# Fitting a nanobody to a fibrinogen C-terminal domain

Exposed backbone, scattered charges and a few oily side chains make a demanding surface. A binder has to cover the nonpolar parts while replacing the hydrogen bonds that polar groups make with water. That is the problem at this site on a fibrinogen C-terminal domain-containing protein from Bilateria, approached here with a 117-residue nanobody. All structures and binding effects below are computed, not measured.

Target sequence: MVSNPPPLFRLGFLFHESILNTSLEPVTFLCQYVNITIFKGSKGDPANIGETGPKNCKDVLKQGFTISGWYNIYPNGVQSLPVMCDLETDGGGWIVFQRRRDGLVDFYQDWNSYKKGFGNQMSEFWLGNDNLYMLTATGNFQLRVDLMDFENKKTFAVYSDFRIASESDKYKLVFGSYIAGDAGDSLSYHKNRPFTTKDVDNDSSSSNCAVSWKAAWWYHECHHSNLNGEYASTVESAGINWKSGRGFKYSYKVTEMKFRPF

Starting nanobody: QVQLQESGGGLVQAGGSLRLSCAASGSINSNYNMGWYRQAPGKQRELVAVITSEKSYYADSVKGRFTISRDNAKNTVYLQMDSLRPEDTAVYYCNANNPDDPSLFYWGQGTQVTVSS

Predicted structure:
């Protein structure tokens, strides 16, 4: 549902829209959410109860859509979820679950916010750990990390067999191995680690890494990557870091974390 | 330093087969991930297949039709492409990368595959 949220704020905001009920969504944030014209997913007509629409961004691509953007997908065939689809990179079909680009969204958020998702569809966002769990629970996905520095040089990393665990397992990061990319591997240090936020400390350190670095991540003691870190930080280790790329003193300009089926 | 040389590209009719080879020179070992990418005109380069020390991975668009393999004694990786379609037309690039050292990341020069209908 859309509600019509009041007006004047930005379109987005709505990763867990809330349930403004949706069936039909959306949005206003929205003028309206997805701008029906642009890429409404193929909704079934009202007489078709149950299964309608694409189940993921690969289905969106197979239905002939070619423009990356926000689409409603139906992962279980019933309830829609708006996601950012990257339909272009490496053959397309990616669901994007994290984006940094301008520093307008605060990523120093609590457990509940990371659980539900937050941010702005036109800017930066985190999809939500419950959504990410639901979408990856079957377990046969590749994870891609795209990074762009302030010189506009792009690098990437790809990992096999990506998923995260349920909330009762603290959204633990699971994947097979680093399989491709020129950004190097700064995620394997975090493999099988639970998620930590400023208010829920599941890391391996005696202190809360999320508090120390003002972010949230699958911290150990503490990190080799910190993509939810402070935008454009000048503080070592507090920024949007990828150790194997530009080290702990460099905060990236744009990041995207995304996944698709093999 | 590693250098990669692809061969085996060419023109083939739809439904046909080609086998690409990528010979690696220099210090390459079984710890490198080896792969094939392709780039069609006007599109970004995309991953086709990767073989690691443990297993192989394929893009959805080629599963069941393409097979990647490697011969460590010859330092060569292969892409067997069967049931070719016009949309497989692209320049195919070999890639090698070392997961333990990201600066060890190499491309070949590419080989053209053209599938006519």
């Amino acid at each position: 549902m859309v509600s019509n949220p009041p007006p004047l704020f930005r379109l987005g905001f709505l990763f867990h829209e809330s349930i403004l009920n949706t069936s039909l969504e959306p949005v206003t944030f929205l003028c309206q959410y997805v701008n029906i014209t642009i890429f409404k997913g193929s909704k079934g007509d009202p007489a078709n109860i149950g299964e309608t629409g694409p189940k993921n961004c690969k289905d969106v691509l197979k239905q002939g859509f070619t423009i990356s953007g926000w689409y409603n997908i139906y992962p279980n065939g019933v309830q829609s979820l708006p996601v950012m689809c990257d339909l272009e990179t490496d053959g397309g079909g990616w669901i994007v679950f994290q984006r940094r680009r301008d520093g307008l969204v605060d990523f120093y958020q609590d457990w509940n916010s990371y659980k539900k998702g937050f941010g702005n569809q036109m800017s930066e966002f985190w999809l939500g750990n419950d959504n990410l769990y639901m979408l990856t629970a079957t377990g046969n996905f590749q994870l891609r990390v795209d990074l762009m520095d302030f010189e506009n040089k792009k690098t990437f990393a790809v990992y096999s067999d990506f998923r995260i665990a349920s909330e009762s397992d603290k959204y633990k990061l699971v994947f097979g191995s680093y399989i491709a990319g020129d950004a190097g591997d700064s995620l394997s240090y975090h493999k099988n680690r639970p998620f930590t936020t400023k208010d829920v400390d599941n890391d391996s350190s005696s202190s809360n890494c999320a508090v120390s670095w003002k972010a949230a991540w699958w911290y150990h003691e503490c990190h080799h990557s910190n993509l939810n870190g402070e935008y454009a930080s000048t503080v070592e280790s507090a920024g949007i870091n990828w150790k194997s790329g530009r080290g702990f003193k460099y905060s990236y300009k744009v990041t995207e974390m995304k996944f698709r089926p093999f | 330093q590693v250098q990669l040389q692809e061969s085996g590209g060419g023109l083939v009719q739809a439904g046909g087969s080609l086998r690409l080879s990528c010979a690696a020179s220099g210090s390459i070992n079984s710890n490198y991930n080896m792969g094939w990418y392709r780039q069609a005109p006007g599109k970004q380069r995309e991953l086709v297949a990767v073989i690691t020390s443990e297993k192989s991975y394929y893009a959805d668009s080629v599963k069941g039709r393409f097979t990647i393999s490697r011969d460590n004694a010859k330092n060569t990786v292969y892409l067997q492409m069967d049931s070719l379609r016009p949309e497989d037309t692209a320049v195919y690039y070999c890639n090698a990368n070392n997961p333990d050292d990201p600066s060890l990341f190499y491309w070949g020069q590419g080989t053209q595959v053209t599938v006519s209908s």

Numbering runs sequentially along each chain, without an antibody scheme. Mutations are always in the nanobody, and each candidate is built from and compared with the reference, the best design so far.

## The loops around the target's Ile179

What does Tyr57→Met do? In CDR2, Tyr57 hydrogen-bonds to the target's Ser160 and packs against it, Ile179 and Phe262.

Prediction: Computed binding goes down, and no reliable pose emerges. Methionine is hydrophobic but offers neither a flat ring nor a hydroxyl, and either loss could matter.

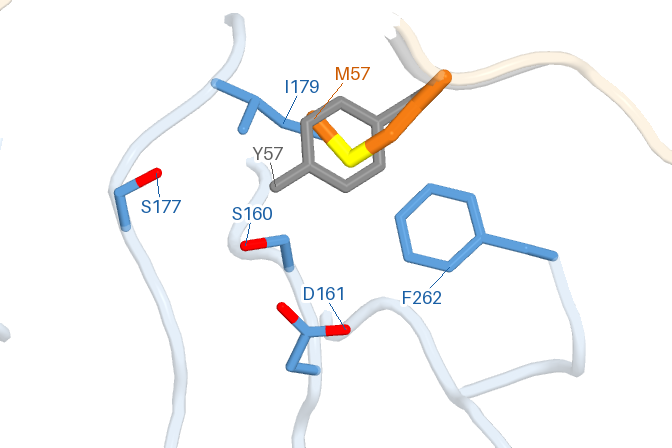
Tyr57→Met near the target's Ser160, Ile179 and Phe262, with the old side chain gray, the new one orange and target residues blue. These views use one predicted model apiece and draw its polar contacts as dashes; a bond that most other predictions lack is treated as absent in the text.

How does Asn97→Glu fare? This CDR3 asparagine only grazes the target's Tyr178, Ile179, Ala180 and Gly181.

Prediction: The mutation is predicted to destabilize the complex severely, leaving the pose uncertain. A carboxylate is probably costly to bury against this uncharged stretch.

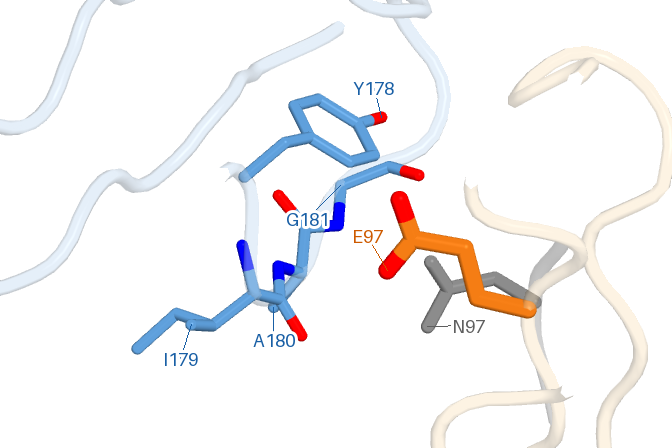
Asn97→Glu, laid onto the reference pose, beside target residues Tyr178 to Gly181.

What about Asn33→Gln? From CDR1, Asn33 hydrogen-bonds to the backbone of the target's Tyr178 and Ile179, and also rests against Ile179.

Prediction: Computed binding drops sharply, with no dependable pose. The amide survives, but an extra methylene may carry it past its backbone partners.

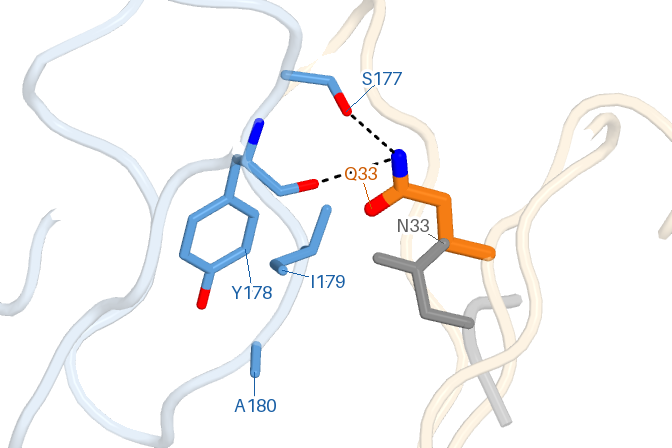
Asn33→Gln beside the target's Tyr178 and Ile179.

What happens with Asn33→Leu and Val50→Leu together? Asn33 supplies those backbone hydrogen bonds, while Val50 in CDR2 leans on the target's Ile179.

Prediction: The pair is expected to reduce affinity greatly, and the pose is unresolved. Leu33 cannot hydrogen-bond through its side chain and Leu50 may crowd Ile179, but their effects cannot be separated.

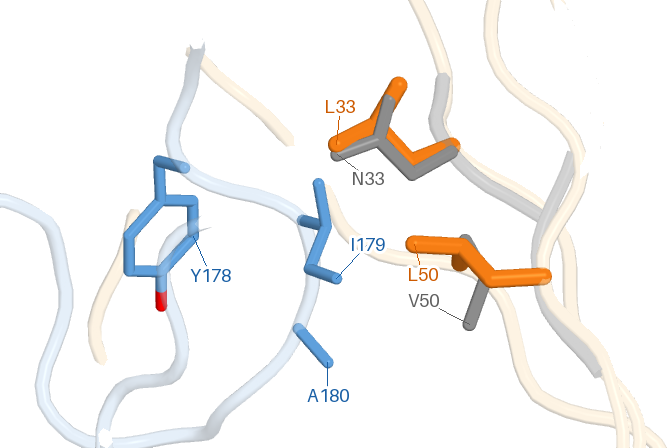
Asn33→Leu and Val50→Leu, laid onto the reference pose, near the target's Tyr178, Ile179 and Ala180.

What follows from Tyr57→Ser? The tyrosine spans the target's Ser160, Ile179 and Phe262.

Prediction: Computed binding falls steeply, and the nanobody cannot be placed with confidence. Serine keeps a hydroxyl, but is probably too short to reach Ser160 or cover the hydrophobic residues.

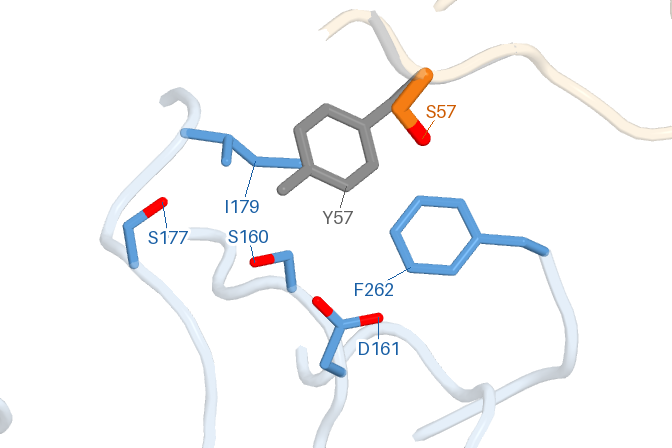
Tyr57→Ser, laid onto the reference pose, near the target's Ser160, Ile179 and Phe262.

## The rim and the CDR1 contact

What do Ser53→Arg and Ser56→Thr do? Neither CDR2 serine touches the target consistently.

Prediction: Computed binding stays about the same. The new side chains also lack steady contacts, which may explain the tolerance, although framework Asp60 now packs against the target's Phe262.

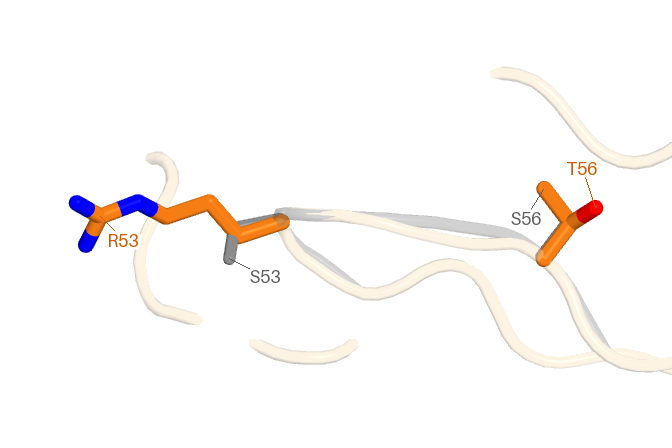
Ser53→Arg and Ser56→Thr, with the old binder laid onto the new pose and no target residue close enough to draw.

How about Tyr58→Ile with Pro102→Leu? Tyr58 in CDR2 just brushes the target's Phe262, and Pro102 in CDR3 sits against its Gly184.

Prediction: A large loss of affinity is expected, with no trustworthy pose. Removing proline could loosen CDR3, though the mutation at 58 may contribute too.

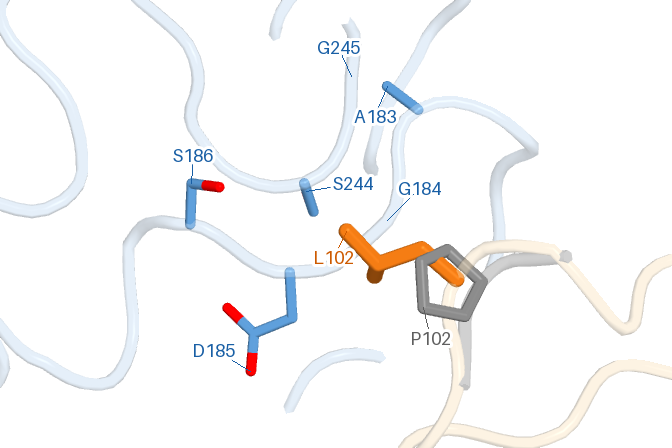
Pro102→Leu, laid onto the reference pose, near the target's Ala183, Gly184 and Ser244.

What does Asn33→His change? The asparagine contacts the target's Ile179 and bonds to the backbone there and at Tyr178.

Prediction: Expected affinity is essentially unchanged, and the reference stays. The nanobody adopts a different pose, in which His33 hydrogen-bonds to the Tyr178 backbone alone. Histidine's ring nitrogens sit about as far out as asparagine's amide, which may let it substitute where the longer glutamine does not.

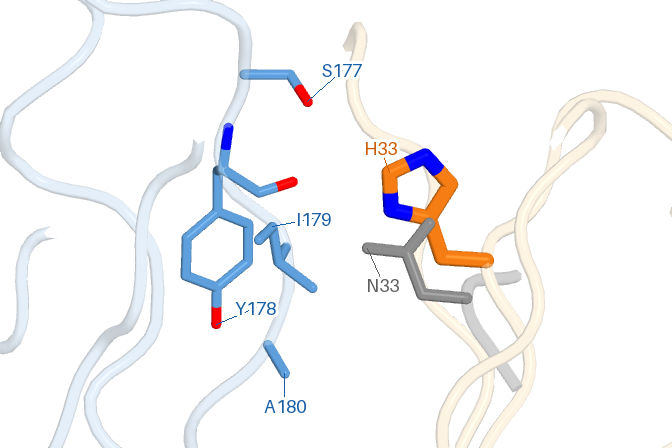
Asn33→His beside the target's Tyr178 and Ile179.

What if Ser53→Arg comes with Tyr58→Asn? Ser53 has no steady partner, and Tyr58 only skims the target's Phe262.

Prediction: Computed binding goes up, and both mutations enter the reference. Arg53 still has no steady contact and Asn58 remains marginal, but the nanobody's Asp60 gains packing and a backbone-to-backbone hydrogen bond with Phe262. The benefit may therefore be indirect. Arg53 also appears in the earlier neutral pair, but neither mutation is tested alone, so credit stays with the combination.

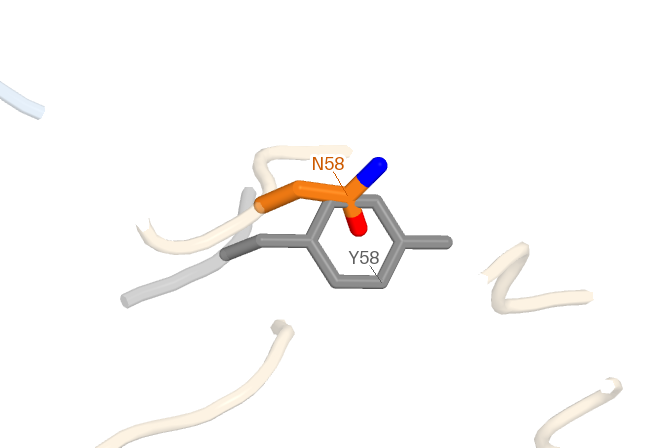
Tyr58→Asn, with no target residue close enough to draw.

## CDR3 and the neighboring CDR2 surface

What is the effect of Phe105→Asn? In the current reference, this CDR3 ring lies against the target's Phe156, Gly181 and Asp182.

Prediction: Strong destabilization of the complex is predicted, and no clear pose remains. Glycine leaves backbone exposed for a flat ring to cover, a job that a small amide probably does poorly.

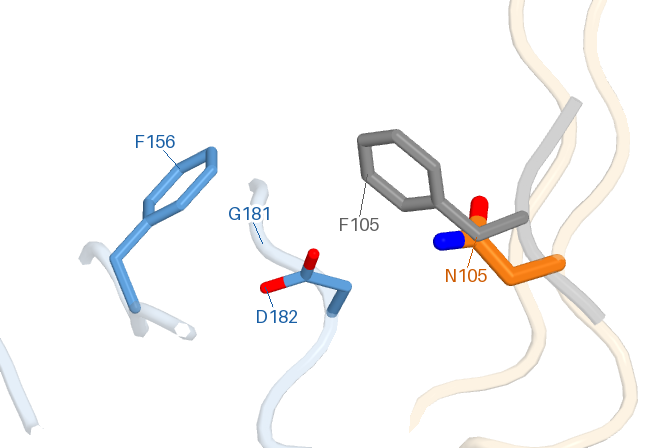
Phe105→Asn near the target's Phe156, Gly181 and Asp182.

How does Asn97→Met fare? Asn97 makes only glancing contact with the target from Tyr178 to Gly181.

Prediction: The mutation is expected to enhance affinity greatly, and it joins the reference. Met97 packs against the target's Tyr178, Ile179 and Ala180. It reaches roughly as far as glutamate but carries no charge, so it plausibly fills underused space at little desolvation cost.

The gain comes despite losses elsewhere. The nanobody's Asn33 and Pro102 stop packing on the target's Ile179 and Ala183, respectively, and its Asp60 gives up the backbone bond to Phe262.

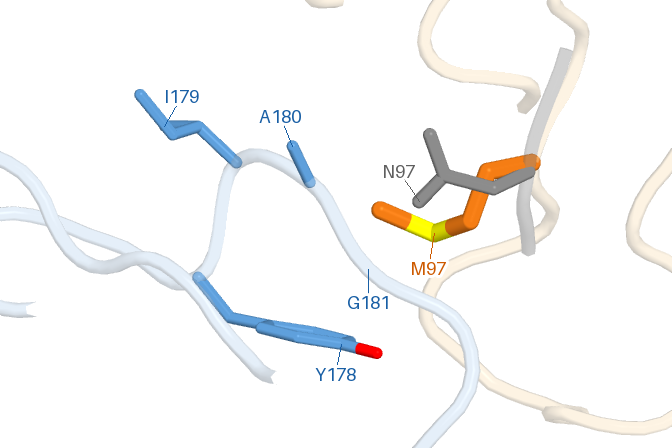
Asn97→Met beside target residues Tyr178 to Gly181.

What about Tyr57→Phe plus Pro99→Tyr? Tyr57 bonds to the target's Ser160 and covers Ile179 and Phe262, while Pro99 in CDR3 rests on its Tyr178.

Prediction: Computed binding goes far down, without a convincing pose. Phe57 lacks the hydroxyl, and Tyr99 replaces a compact, rigid residue with a bulky one. Either could be responsible, so this does not establish the hydroxyl's value.

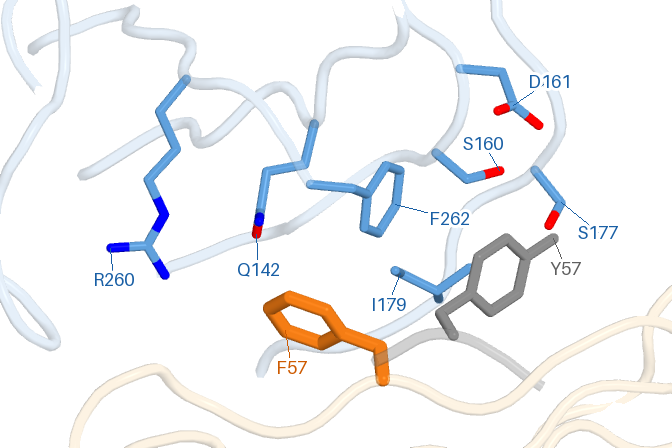
Tyr57→Phe near the target's Ser160, Ile179 and Phe262.

What does Leu104→Gly do? This CDR3 leucine has no lasting contact with the target.

Prediction: The mutation is predicted to stabilize the complex and is carried forward. Gly104 has no steady partner either, so contacts do not explain the gain. Glycine might let the loop settle more comfortably.

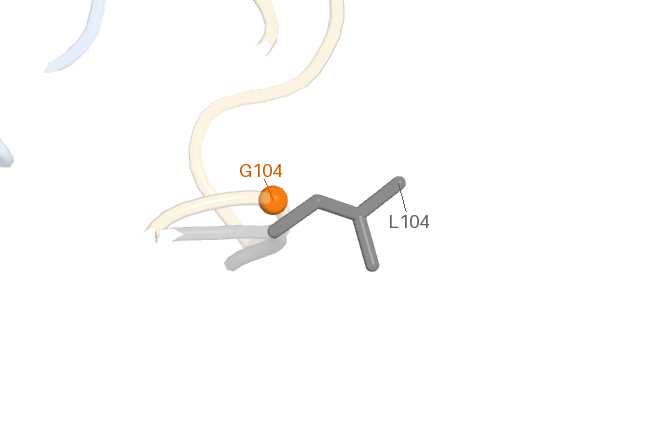
Leu104→Gly, with no target residue close enough to draw.

What happens with Met97→Trp? The methionine lies along the target's Tyr178, Ile179 and Ala180.

Prediction: Expected affinity falls substantially, and the pose becomes unreliable. Tryptophan's rigid double ring is probably too large for a space that a slender, flexible chain can occupy.

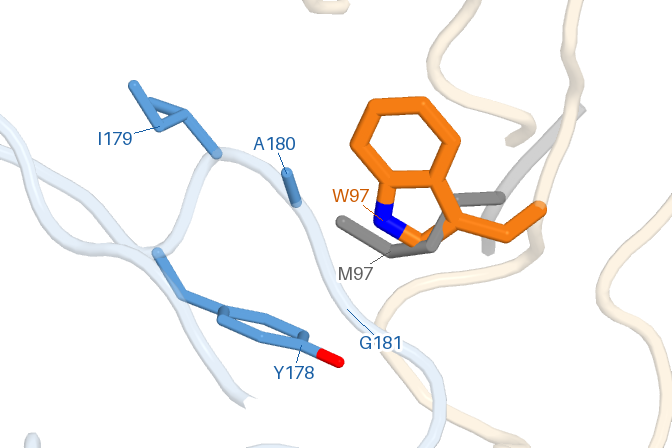
Met97→Trp beside target residues Tyr178 to Gly181.

How does Tyr57→Arg turn out? Tyr57 still contacts the target's Ser160, Ile179 and Phe262, with the acidic Asp161 nearby.

Prediction: Computed binding declines heavily, and no firm pose is found. Arginine can donate hydrogen bonds, but its flexible, charged side chain seems a poor cover for the hydrophobic residues.

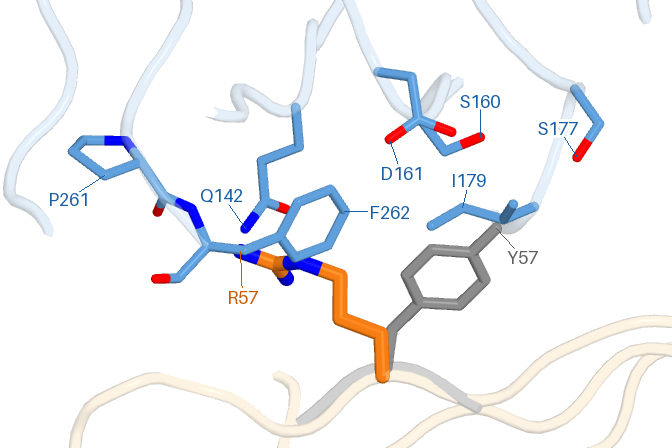
Tyr57→Arg, laid onto the reference pose, near the target's Ser160, Asp161, Ile179 and Phe262.

What comes of Tyr57→Met with Phe105→Ile? Tyr57 holds its place at the target's Ser160, Ile179 and Phe262, and Phe105 now packs on its Gly181 and Asp182.

Prediction: The pair is predicted to destabilize the complex greatly, leaving the pose in doubt. Both aromatic rings are gone. Met57 is already unfavorable alone in the starting design, so the share owed to Ile105 is unclear.

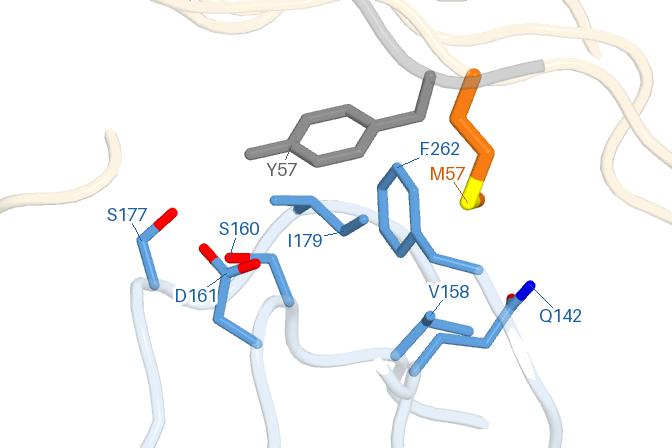
Tyr57→Met near the target's Ser160, Ile179 and Phe262.

What do Tyr57→Leu and Phe105→Tyr do together? Tyr57 bonds to the target's Ser160 and packs on Ile179 and Phe262, while Phe105 covers its Gly181 and Asp182.

Prediction: Computed binding goes down. Leu57 keeps the packing on Ile179 and Phe262 but loses Ser160, and Tyr105 touches the same residues as phenylalanine. The missing Ser160 interaction is a plausible cause, though a cost from the new hydroxyl at 105 cannot be excluded.

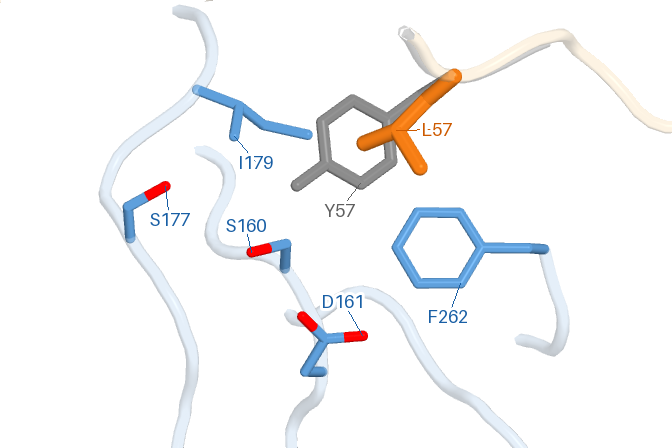
Tyr57→Leu near the target's Ser160, Ile179 and Phe262.

## The whole interface

The best design carries Ser53→Arg, Tyr58→Asn, Asn97→Met and Leu104→Gly. Its computed binding is far stronger than the starting nanobody's, and its interface is predicted with confidence.

Final nanobody: QVQLQESGGGLVQAGGSLRLSCAASGSINSNYNMGWYRQAPGKQRELVAVITREKSYNADSVKGRFTISRDNAKNTVYLQMDSLRPEDTAVYYCNAMNPDDPSGFYWGQGTQVTVSS

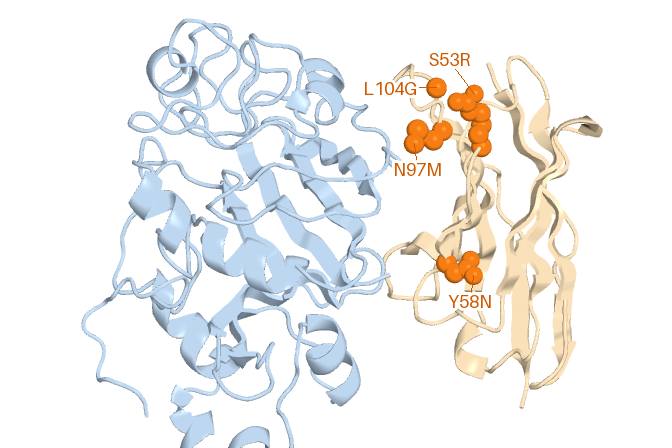
The final complex, with the target pale blue, the nanobody pale orange and side chains that differ from the start as orange spheres.

The framework takes part as well. The nanobody's Tyr37 packs on the target's Phe156, Glu46 on Asp90 and Gly91, and the Leu47 backbone bonds to Asp90. Its Asp60 forms a salt bridge with the target's Lys58, and its Lys63 bonds to the Phe262 backbone. None of these positions is mutated here, so their individual importance is unknown.

What this target wants, according to the predictions, is a close fit around its Tyr178, Ile179 and Ala180. They favor a flexible, uncharged, hydrophobic side chain at nanobody position 97, with methionine the best tried, and a compact hydrogen-bonding residue at 33, either asparagine or histidine. Val50 and Thr52 complete the packing on the target's Ile179. At 57 they favor tyrosine, which combines hydrophobic cover with a bond to the target's Ser160, and at 105 a phenylalanine over the target's Gly181 and Asp182. Away from close contact, they favor Gly104 and the Arg53 and Asn58 pair.

The predictions argue against negative charge or a bulky ring at 97, a longer amide at 33, a small polar residue at 105, and every tested replacement of Tyr57. Pro99 and Pro102 are also safer kept, although each is changed only alongside another mutation.